Biochemist: The target is an AlpA family phage regulatory protein from Paracoccaceae.

Its sequence: MGENPTFLNTEQVLKIIGIDFNTLWRWRKAGTFPTPIRISRKTLRWREDEILAWMESHRVQEGAAR

The starting antibody Fv: VH: EVQLQQSGAELVRPGASVKLSCTASGFTIRNHYMHWVKQRPEQGLEWIGRISISRGKIRYAPKFQDKATITADTSSNTAYLQLSSLTSEDTAVYYCTRGMPTSVHTFEYWGQGTTLTVSS VL: DIQMTQTTSSLSASLGDRVTISCRASQDIFNYLNWYQQKPDGTVKLLIYYASRLQSGVPSRFSGSGSGTDYSLTISNLEQEDIATYFCQQSFFNHLTFGGGTKLEIK

This is the structural model for those sequences.
Amino acid sequence: MGENPTFLNTEQVLKIIGIDFNTLWRWRKAGTFPTPIRISRKTLRWREDEILAWMESHRVQEGAAR
Amino acid sequence: EVQLQQSGAELVRPGASVKLSCTASGFTIRNHYMHWVKQRPEQGLEWIGRISISRGKIRYAPKFQDKATITADTSSNTAYLQLSSLTSEDTAVYYCTRGMPTSVHTFEYWGQGTTLTVSS
Amino acid sequence: DIQMTQTTSSLSASLGDRVTISCRASQDIFNYLNWYQQKPDGTVKLLIYYASRLQSGVPSRFSGSGSGTDYSLTISNLEQEDIATYFCQQSFFNHLTFGGGTKLEIK
């Protein structure tokens, strides 16, 4: 099978990224953050691999590496 | 400007191995998912696999598990696809792609493709 | 594996037409559906991601719709540069898969 991804809830995402809900809402609206799956009106799930990769794409490069 | 420059066309014999390259400019491959995609003439696209250097993760489609080896060199900002035990079924165009930061399994940028021909 | 099906392999239309290309997944992919355009010279670009979001720089005559297992790409006001093959791709499951493609020709 095509192996299911691992999911996070909104609270876990806010904790991992270190932001508040209003900032997350703005990033979602602007399209600058991974899109969640809506499983009910008030319940969202986020792919863990997308959250972690999004974090890595913003890593500041220090030292001799380009 | 994000660009993915792939190595030139290859003509190889059955049973040999080949290593295709994809050099990135405008971003560092360390921070992104890089993917490889195969297209045989008049056929659809097949995902071969992906690498995340920063997460230390490589994943292959089951069909390519024993055919393909994906590597990368951050100092040259280059991703590689090695194909082993070549047969005529490996004759195809091979693309490298970069995942979108907000959707890492969406192929935002594509290289120009490398044509591989396997013939006796 | 998740099979992605584009039942129409080729299609002809006139300049200015509205065309719709269909894509079906063998199971729910939760709108994780992308559309790509491959020009005759082999150049590939992303058109639509997450079923309906237009990629930056793509003309607004392209739109995507659908949910669950059934998705569509619509091209309104068809132009000469739209001669291409169009592929759908699911990005929900870890083994990424593409539809077989729909080749679009202008009469």
């Amino acid at each position: 099978m095509g192996e299911n991804p691992t999911f996070l809830n909104t609270e876990q995402v806010l904790k991992i990224i270190g932001i508040d809900f209003n900032t997350l809402w703005r990033w979602r609206k602007a399209g600058t953050f991974p899109t969640p799956i809506r499983i009910s009106r008030k319940t969202l799930r986020w792919r863990e691999d997308e959250i972690l990769a999004w974090m890595e794409s913003h890593r500041v490069q220090e030292g001799a590496a380009r | 400007e994000v660009q993915l420059q792939q190595s030139g066309a290859e003509l190889v014999r059955p049973g040999a191995s080949v290593k295709l390259s994809c050099t990135a400019s405008g971003f560092t491959i360390r921070n992104h998912y890089m993917h490889w995609v195969k297209q045989r003439p008049e056929q659809g696209l097949e995902w071969i696999g992906r690498i995340s250097i920063s997460r230390g993760k490589i994943r292959y489609a089951p069909k390519f598990q024993d055919k393909a080896t994906i590597t990368a060199d951050t100092s040259s900002n280059t991703a590689y696809l090695q194909l082993s035990s070549l047969t005529s079924e490996d004759t195809a165009v091979y693309y490298c792609t970069r995942g979108m930061p907000t959707s890492v399994h969406t192929f935002e940028y594509w290289g120009q493709g490398t044509t591989l021909t396997v013939s006796s | 594996d998740i099979q992605m099906t584009q039942t129409t392999s080729s299609l002809s239309a006139s300049l200015g037409d509205r065309v719709t290309i269909s894509c079906r997944a063998s199971q729910d992919i939760f709108n994780y559906l992308n559309w790509y355009q491959q020009k005759p010279d082999g150049t590939v670009k992303l058109l639509i991601y997450y079923a309906s979001r237009l990629q930056s720089g793509v003309p607004s005559r392209f739109s995507g719709s659908g949910s669950g297992t059934d998705y569509s790409l619509t091209i309104s006001n068809l132009e000469q540069e739209d001669i291409a093959t169009y592929f759908c791709q699911q990005s929900f499951f870890n083994h990424l898969t593409f539809g077989g493609g729909t080749k679009l020709e202008i009469k």

Structural biologist: All structures and changes in binding discussed here come from prediction, not measurement.

Biochemist: Numbering sequentially along each chain, round one takes HC arginine 59 to lysine. What does the arginine touch?

Structural biologist: It forms a salt bridge with the target's Glu3. The swap is expected to make no real difference, so the starting design remains the current lead. Lysine keeps the bridge, suggesting that either positive side chain will serve.

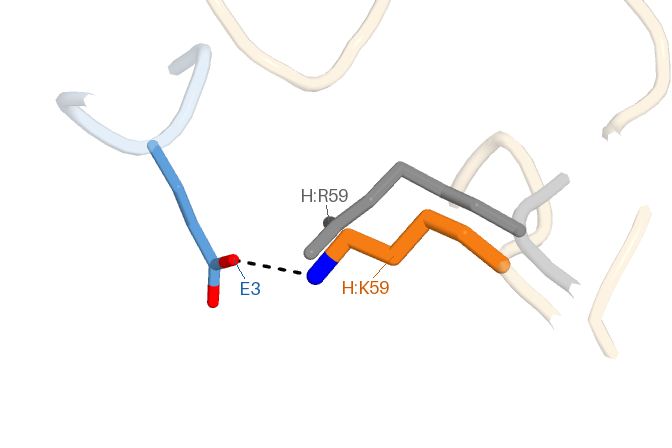
HC arginine 59 to lysine beside the target's Glu3, with the old side chain gray, the new one orange and target residues blue. Dashes in these pictures mark polar contacts in a single prediction; only those that persist from model to model count as bonds in the text.

Biochemist: What about HC valine 104 to tyrosine together with LC arginine 53 to threonine?

Structural biologist: HC Val104 rests against the target's Ala53, while LC Arg53 packs against and hydrogen-bonds to its Thr35. The pair is expected to help, and both enter the current lead. HC Tyr104 reaches across the target's Asp49, Glu50 and Ala53 and hydrogen-bonds to Asp49, whereas LC Thr53 makes no consistent contact. The broader coverage of that helix is a plausible reason, though this round cannot separate the substitutions.

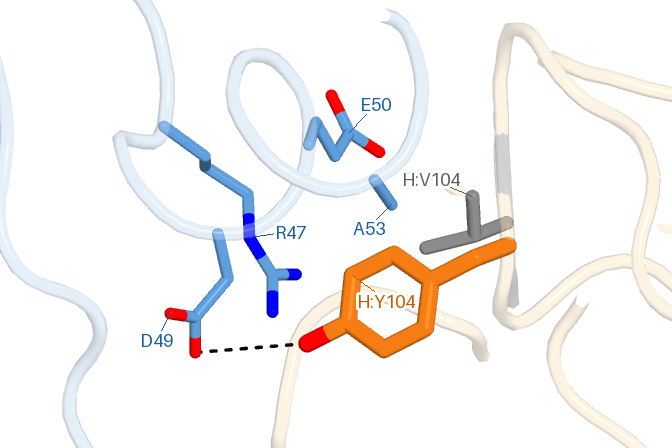
HC valine 104 to tyrosine, with the target's Arg47, Asp49, Glu50 and Ala53.

Biochemist: Next is LC phenylalanine 92 to lysine.

Structural biologist: The ring lies against the target's Pro5 and Phe7, and the backbone hydrogen-bonds to its Arg47. Binding is expected to stay about the same, and the current lead keeps phenylalanine. Lysine loses the packing but retains the backbone bond, while HC His105 gains contact with the target's Glu50 as LC Tyr32 loses it. The ring's packing may be dispensable here.

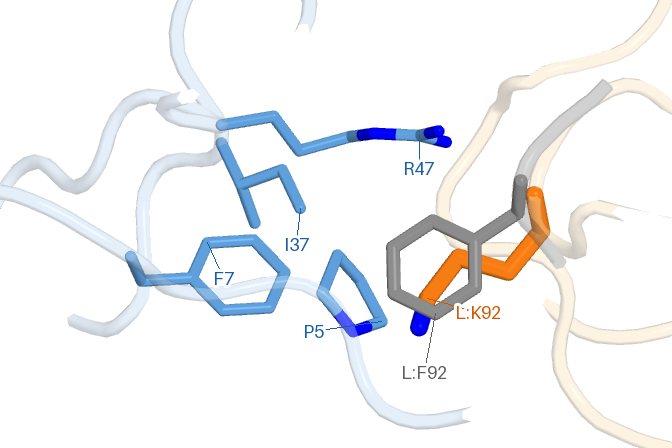
LC phenylalanine 92 to lysine, with the target's Pro5, Phe7, Ile37 and Arg47.

Biochemist: And HC tyrosine 33 to arginine with LC tyrosine 32 to arginine?

Structural biologist: HC Tyr33 sits on the target's Ala53. LC Tyr32 contacts its Ile37, Arg47 and Glu50, with a hydrogen bond to the glutamate. This combination is expected to hurt badly and is dropped. No reliable binding arrangement emerges. Losing two rings and putting positive charge near the target's Arg47 could both contribute.

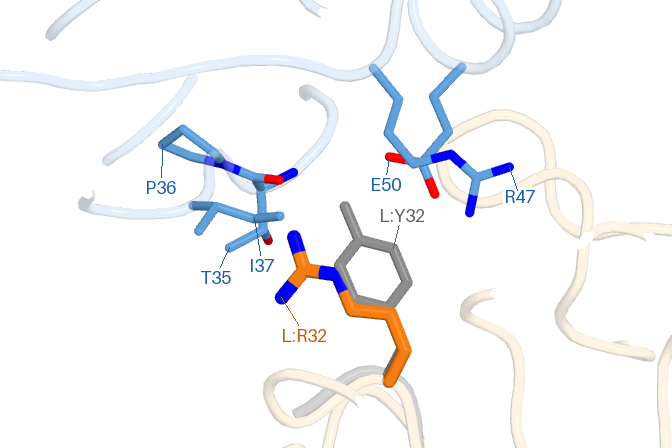
LC tyrosine 32 to arginine, overlaid on the earlier design's pose, with the target's Thr35, Pro36, Ile37, Arg47 and Glu50.

Biochemist: How does LC tyrosine 32 to isoleucine fare alongside LC serine 91 to leucine?

Structural biologist: The tyrosine has those same contacts, and the serine only grazes the target's Arg47. Together the substitutions are expected to hurt, so neither stays. The antibody's placement becomes uncertain. Two nonpolar side chains may suit the charged surface around the target's Arg47 and Glu50 poorly, but I cannot single out either.

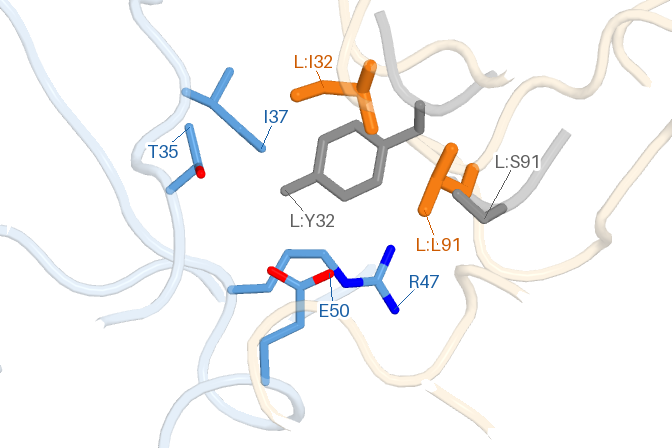
LC tyrosine 32 to isoleucine and LC serine 91 to leucine, with the target's Thr35, Ile37, Arg47 and Glu50.

Biochemist: Round six changes HC asparagine 31 to tryptophan.

Structural biologist: This CDR-H1 asparagine lies against the target's Ser57, shares a backbone hydrogen bond with it, and also bonds to the backbone of the target's Arg59. Tryptophan is expected to hurt, and asparagine stays. The complex is too uncertain to read contacts from, but a bulky ring may fit badly where a small polar residue approaches the target's backbone.

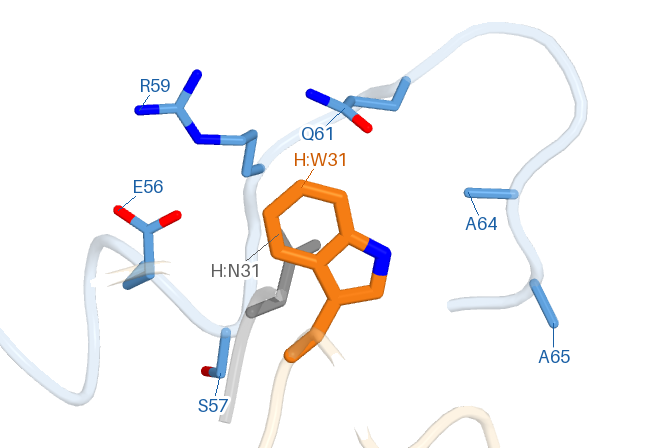
HC asparagine 31 to tryptophan, with the target's Glu56, Ser57, Arg59, Gln61, Ala64 and Ala65.

Biochemist: What happens with HC tyrosine 104 to threonine plus LC phenylalanine 93 to methionine?

Structural biologist: The tyrosine covers the target's Asp49, Glu50 and Ala53, while the phenylalanine just brushes its Glu3 and Arg47. The pair is expected to hurt, leaving the current lead unchanged. There is no dependable structure. Threonine has a hydroxyl but probably lacks tyrosine's reach, although methionine could share the blame.

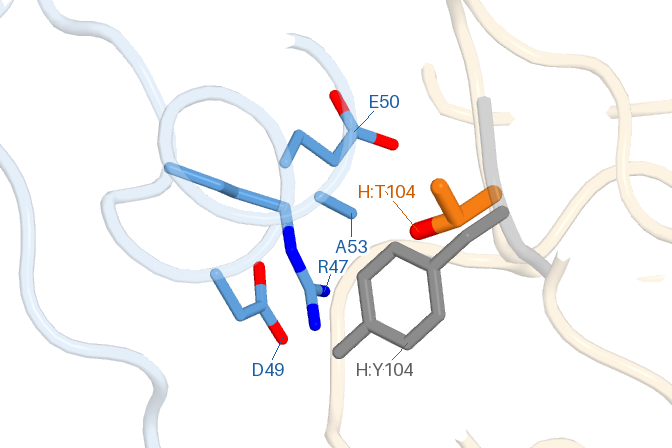
HC tyrosine 104 to threonine, with the target's Arg47, Asp49, Glu50 and Ala53.

Biochemist: Then comes HC tyrosine 104 to lysine with LC serine 91 to aspartate.

Structural biologist: Again the tyrosine spans that helix and bonds to the target's Asp49, and the serine hardly meets its Arg47. These are expected to hurt a great deal, and both are discarded. The new charges look complementary to the nearby target residues, yet the antibody finds no convincing position. Perhaps charge pairing cannot repay the lost ring and the cost of stripping water from charged groups.

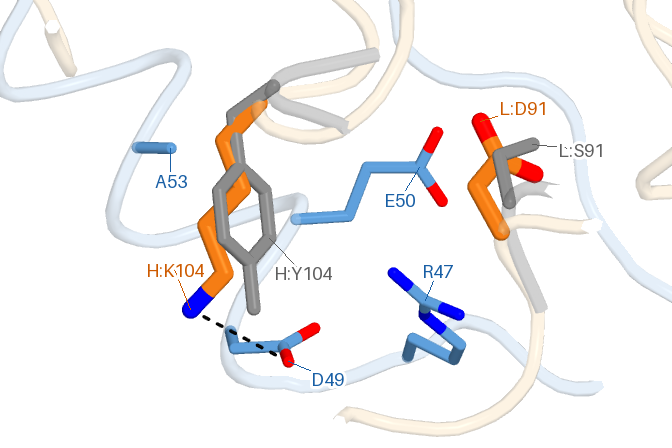
HC tyrosine 104 to lysine and LC serine 91 to aspartate, with the target's Arg47, Asp49, Glu50 and Ala53.

Biochemist: And HC tyrosine 104 to valine on its own?

Structural biologist: That replaces the same helix-covering ring with the original residue, keeping LC Thr53. The reversal is expected to hurt, so tyrosine stays. The binding arrangement is again unresolved, but this comparison isolates the position: tyrosine itself contributes, probably by combining a broad face with a hydroxyl, which valine, threonine and lysine cannot do.

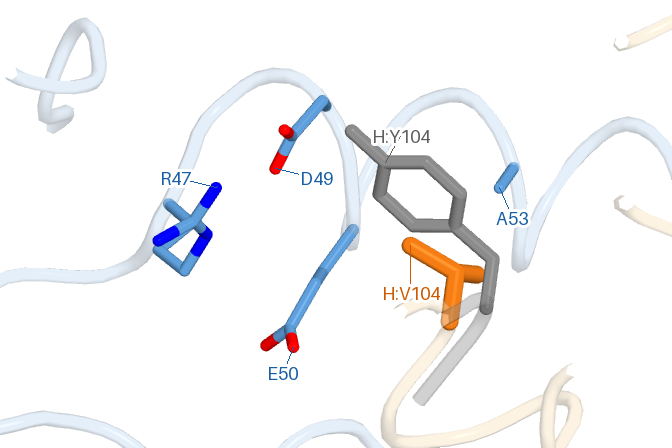
HC tyrosine 104 to valine, with the target's Arg47, Asp49, Glu50 and Ala53.

Biochemist: Round ten takes its neighbor, HC histidine 105, to tyrosine.

Structural biologist: In the current lead, the histidine makes only glancing contact with the target's Arg47. Tyrosine is expected to help and is carried forward. It packs against that arginine and hydrogen-bonds to the target's Asp49. The antibody also shifts: HC Tyr33 now bonds to the aspartate's side chain and backbone, and HC Arg50 forms a salt bridge with it. Some contacts with the target's Glu56, Ser57 and Arg59 disappear, so the network around its Asp49 seems to outweigh them.

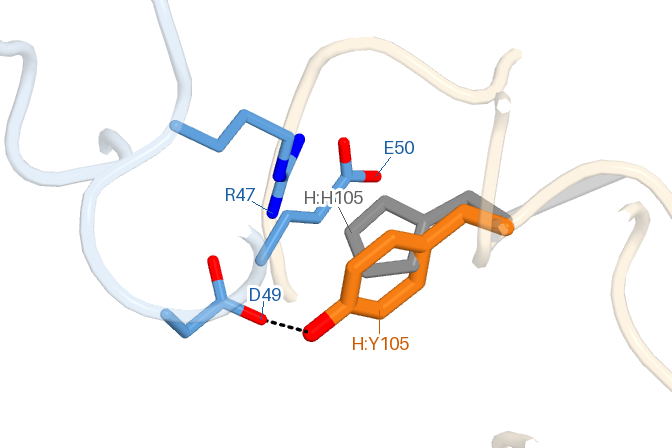
HC histidine 105 to tyrosine, with the old binder overlaid on the new pose and the target's Arg47, Asp49 and Glu50.

Biochemist: What about HC tyrosine 33 to phenylalanine?

Structural biologist: The tyrosine has those bonds to the target's Asp49 and rests on its Ala53. Removing the hydroxyl is expected to hurt, so the current lead retains it. Phenylalanine packs against both target residues but forms neither hydrogen bond, which points to the hydroxyl as the valuable difference.

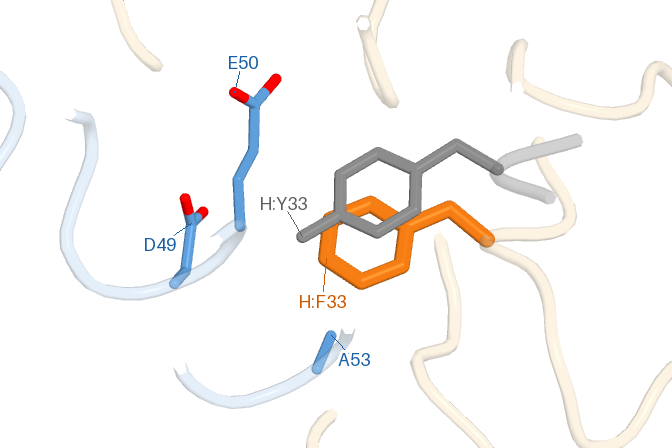
HC tyrosine 33 to phenylalanine, with the target's Asp49, Glu50 and Ala53.

Biochemist: Next, HC serine 52 to phenylalanine with LC tyrosine 32 to aspartate.

Structural biologist: The serine skims the target's Ala53. The tyrosine now packs against its Ile37 and bonds to the backbone of its Pro36. The two changes are expected to hurt and are not kept. HC Phe52 meets the target's Ala53 and Glu56, LC Asp32 scarcely reaches its Ile37, and LC His95 gains contact with its Glu3. However, HC Tyr33 loses its bond to the backbone of the target's Asp49. That disturbance may matter, though either substitution could be responsible.

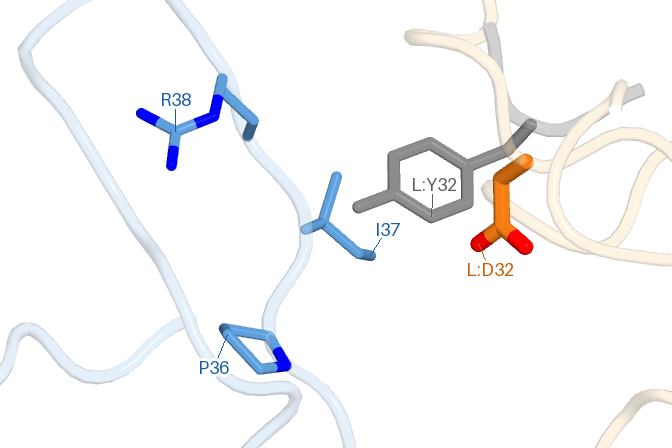
LC tyrosine 32 to aspartate, with the target's Pro36, Ile37 and Arg38.

Biochemist: How about LC asparagine 94 to lysine?

Structural biologist: This CDR-L3 residue lies along the target's N-terminal segment, packing against Glu3 and Pro5 and bonding to the backbone of Gly2, Glu3 and Asn4. It also bonds to the target's Arg47. Lysine is expected to hurt and is rejected. It keeps the packing but, of those bonds, only the one to Glu3, and HC Tyr33 again loses its backbone bond to the target's Asp49. Asparagine's amide can both donate and accept hydrogen bonds, which likely suits this site better than a positive charge beside an arginine.

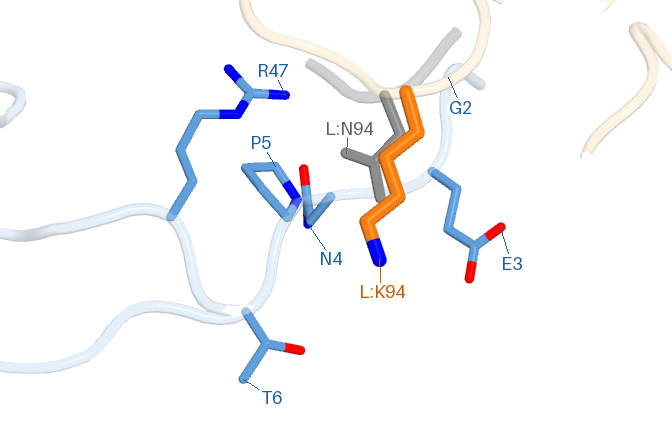
LC asparagine 94 to lysine, with the target's Gly2, Glu3, Asn4, Pro5, Thr6 and Arg47.

Biochemist: And LC tyrosine 32 to proline with LC tyrosine 50 to isoleucine?

Structural biologist: The first contacts the target's Pro36 and Ile37, and the second lightly touches its Arg38. This pairing is expected to hurt severely, and the current lead stands. No trustworthy complex is predicted. Proline could distort CDR-L1, but its effect cannot be separated from the isoleucine's.

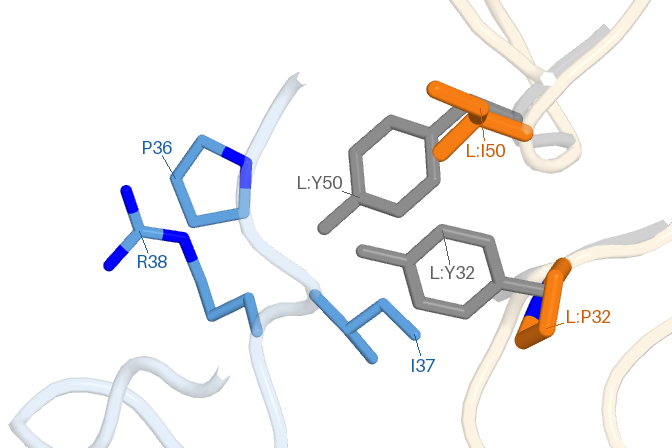
LC tyrosine 32 to proline and LC tyrosine 50 to isoleucine, overlaid on the earlier design's pose, with the target's Pro36, Ile37 and Arg38.

Biochemist: What does LC tyrosine 32 to serine do alone?

Structural biologist: The tyrosine still leans on the target's Ile37 and bonds to its Pro36 backbone. Serine is expected to help and joins the current lead. It only grazes that isoleucine, while LC His95 gains packing against the target's Glu3, as it does in the aspartate variant. These contacts do not explain the gain. The result does caution against blaming earlier setbacks simply on losing this ring, since each involved a second substitution.

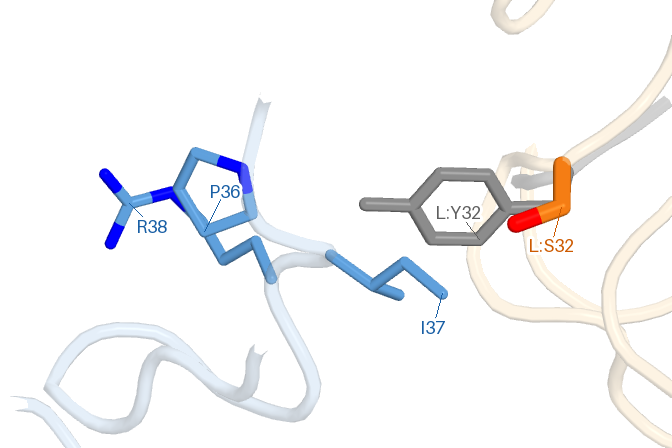
LC tyrosine 32 to serine, with the target's Pro36, Ile37 and Arg38.

Biochemist: Which design is best overall?

Structural biologist: That one, carrying HC Tyr104, HC Tyr105, LC Ser32 and LC Thr53. It is expected to bind far better than the starting design, and its interface is predicted with confidence.

Its sequence: VH: EVQLQQSGAELVRPGASVKLSCTASGFTIRNHYMHWVKQRPEQGLEWIGRISISRGKIRYAPKFQDKATITADTSSNTAYLQLSSLTSEDTAVYYCTRGMPTSYYTFEYWGQGTTLTVSS VL: DIQMTQTTSSLSASLGDRVTISCRASQDIFNSLNWYQQKPDGTVKLLIYYASTLQSGVPSRFSGSGSGTDYSLTISNLEQEDIATYFCQQSFFNHLTFGGGTKLEIK

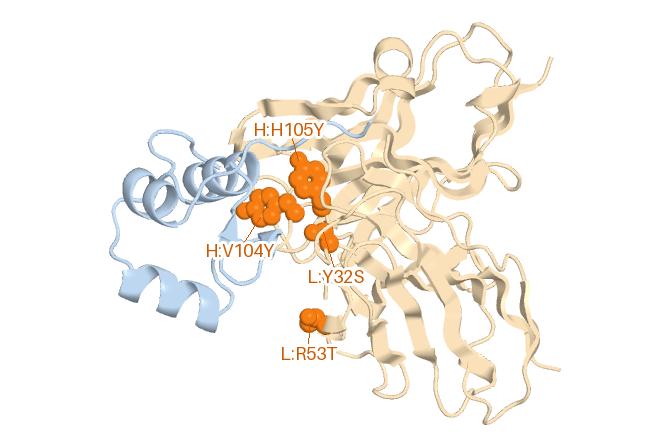
The whole final complex, with the target pale blue, the binder pale orange and side chains that differ from the start shown as orange spheres.

Biochemist: So what does this target want from a binder?

Structural biologist: The predictions favor a network around the target's Asp49, with hydrogen bonds from tyrosines at HC 33 and 105 and a salt bridge from HC Arg50. They also favor tyrosine at HC 104, covering the target's Glu50 and Ala53, asparagine at HC 31 beside its Ser57, and asparagine at LC 94, linking its N-terminal segment and Arg47. At LC 32, small, polar serine is preferred to tyrosine in the shifted arrangement. Lysine appears tolerated at HC 59 and LC 92, at least in the earlier designs.

They argue against removing the HC Tyr33 hydroxyl, shrinking HC 104, placing tryptophan at HC 31 or lysine at LC 94, and assuming that an opposite charge can replace a well-placed ring.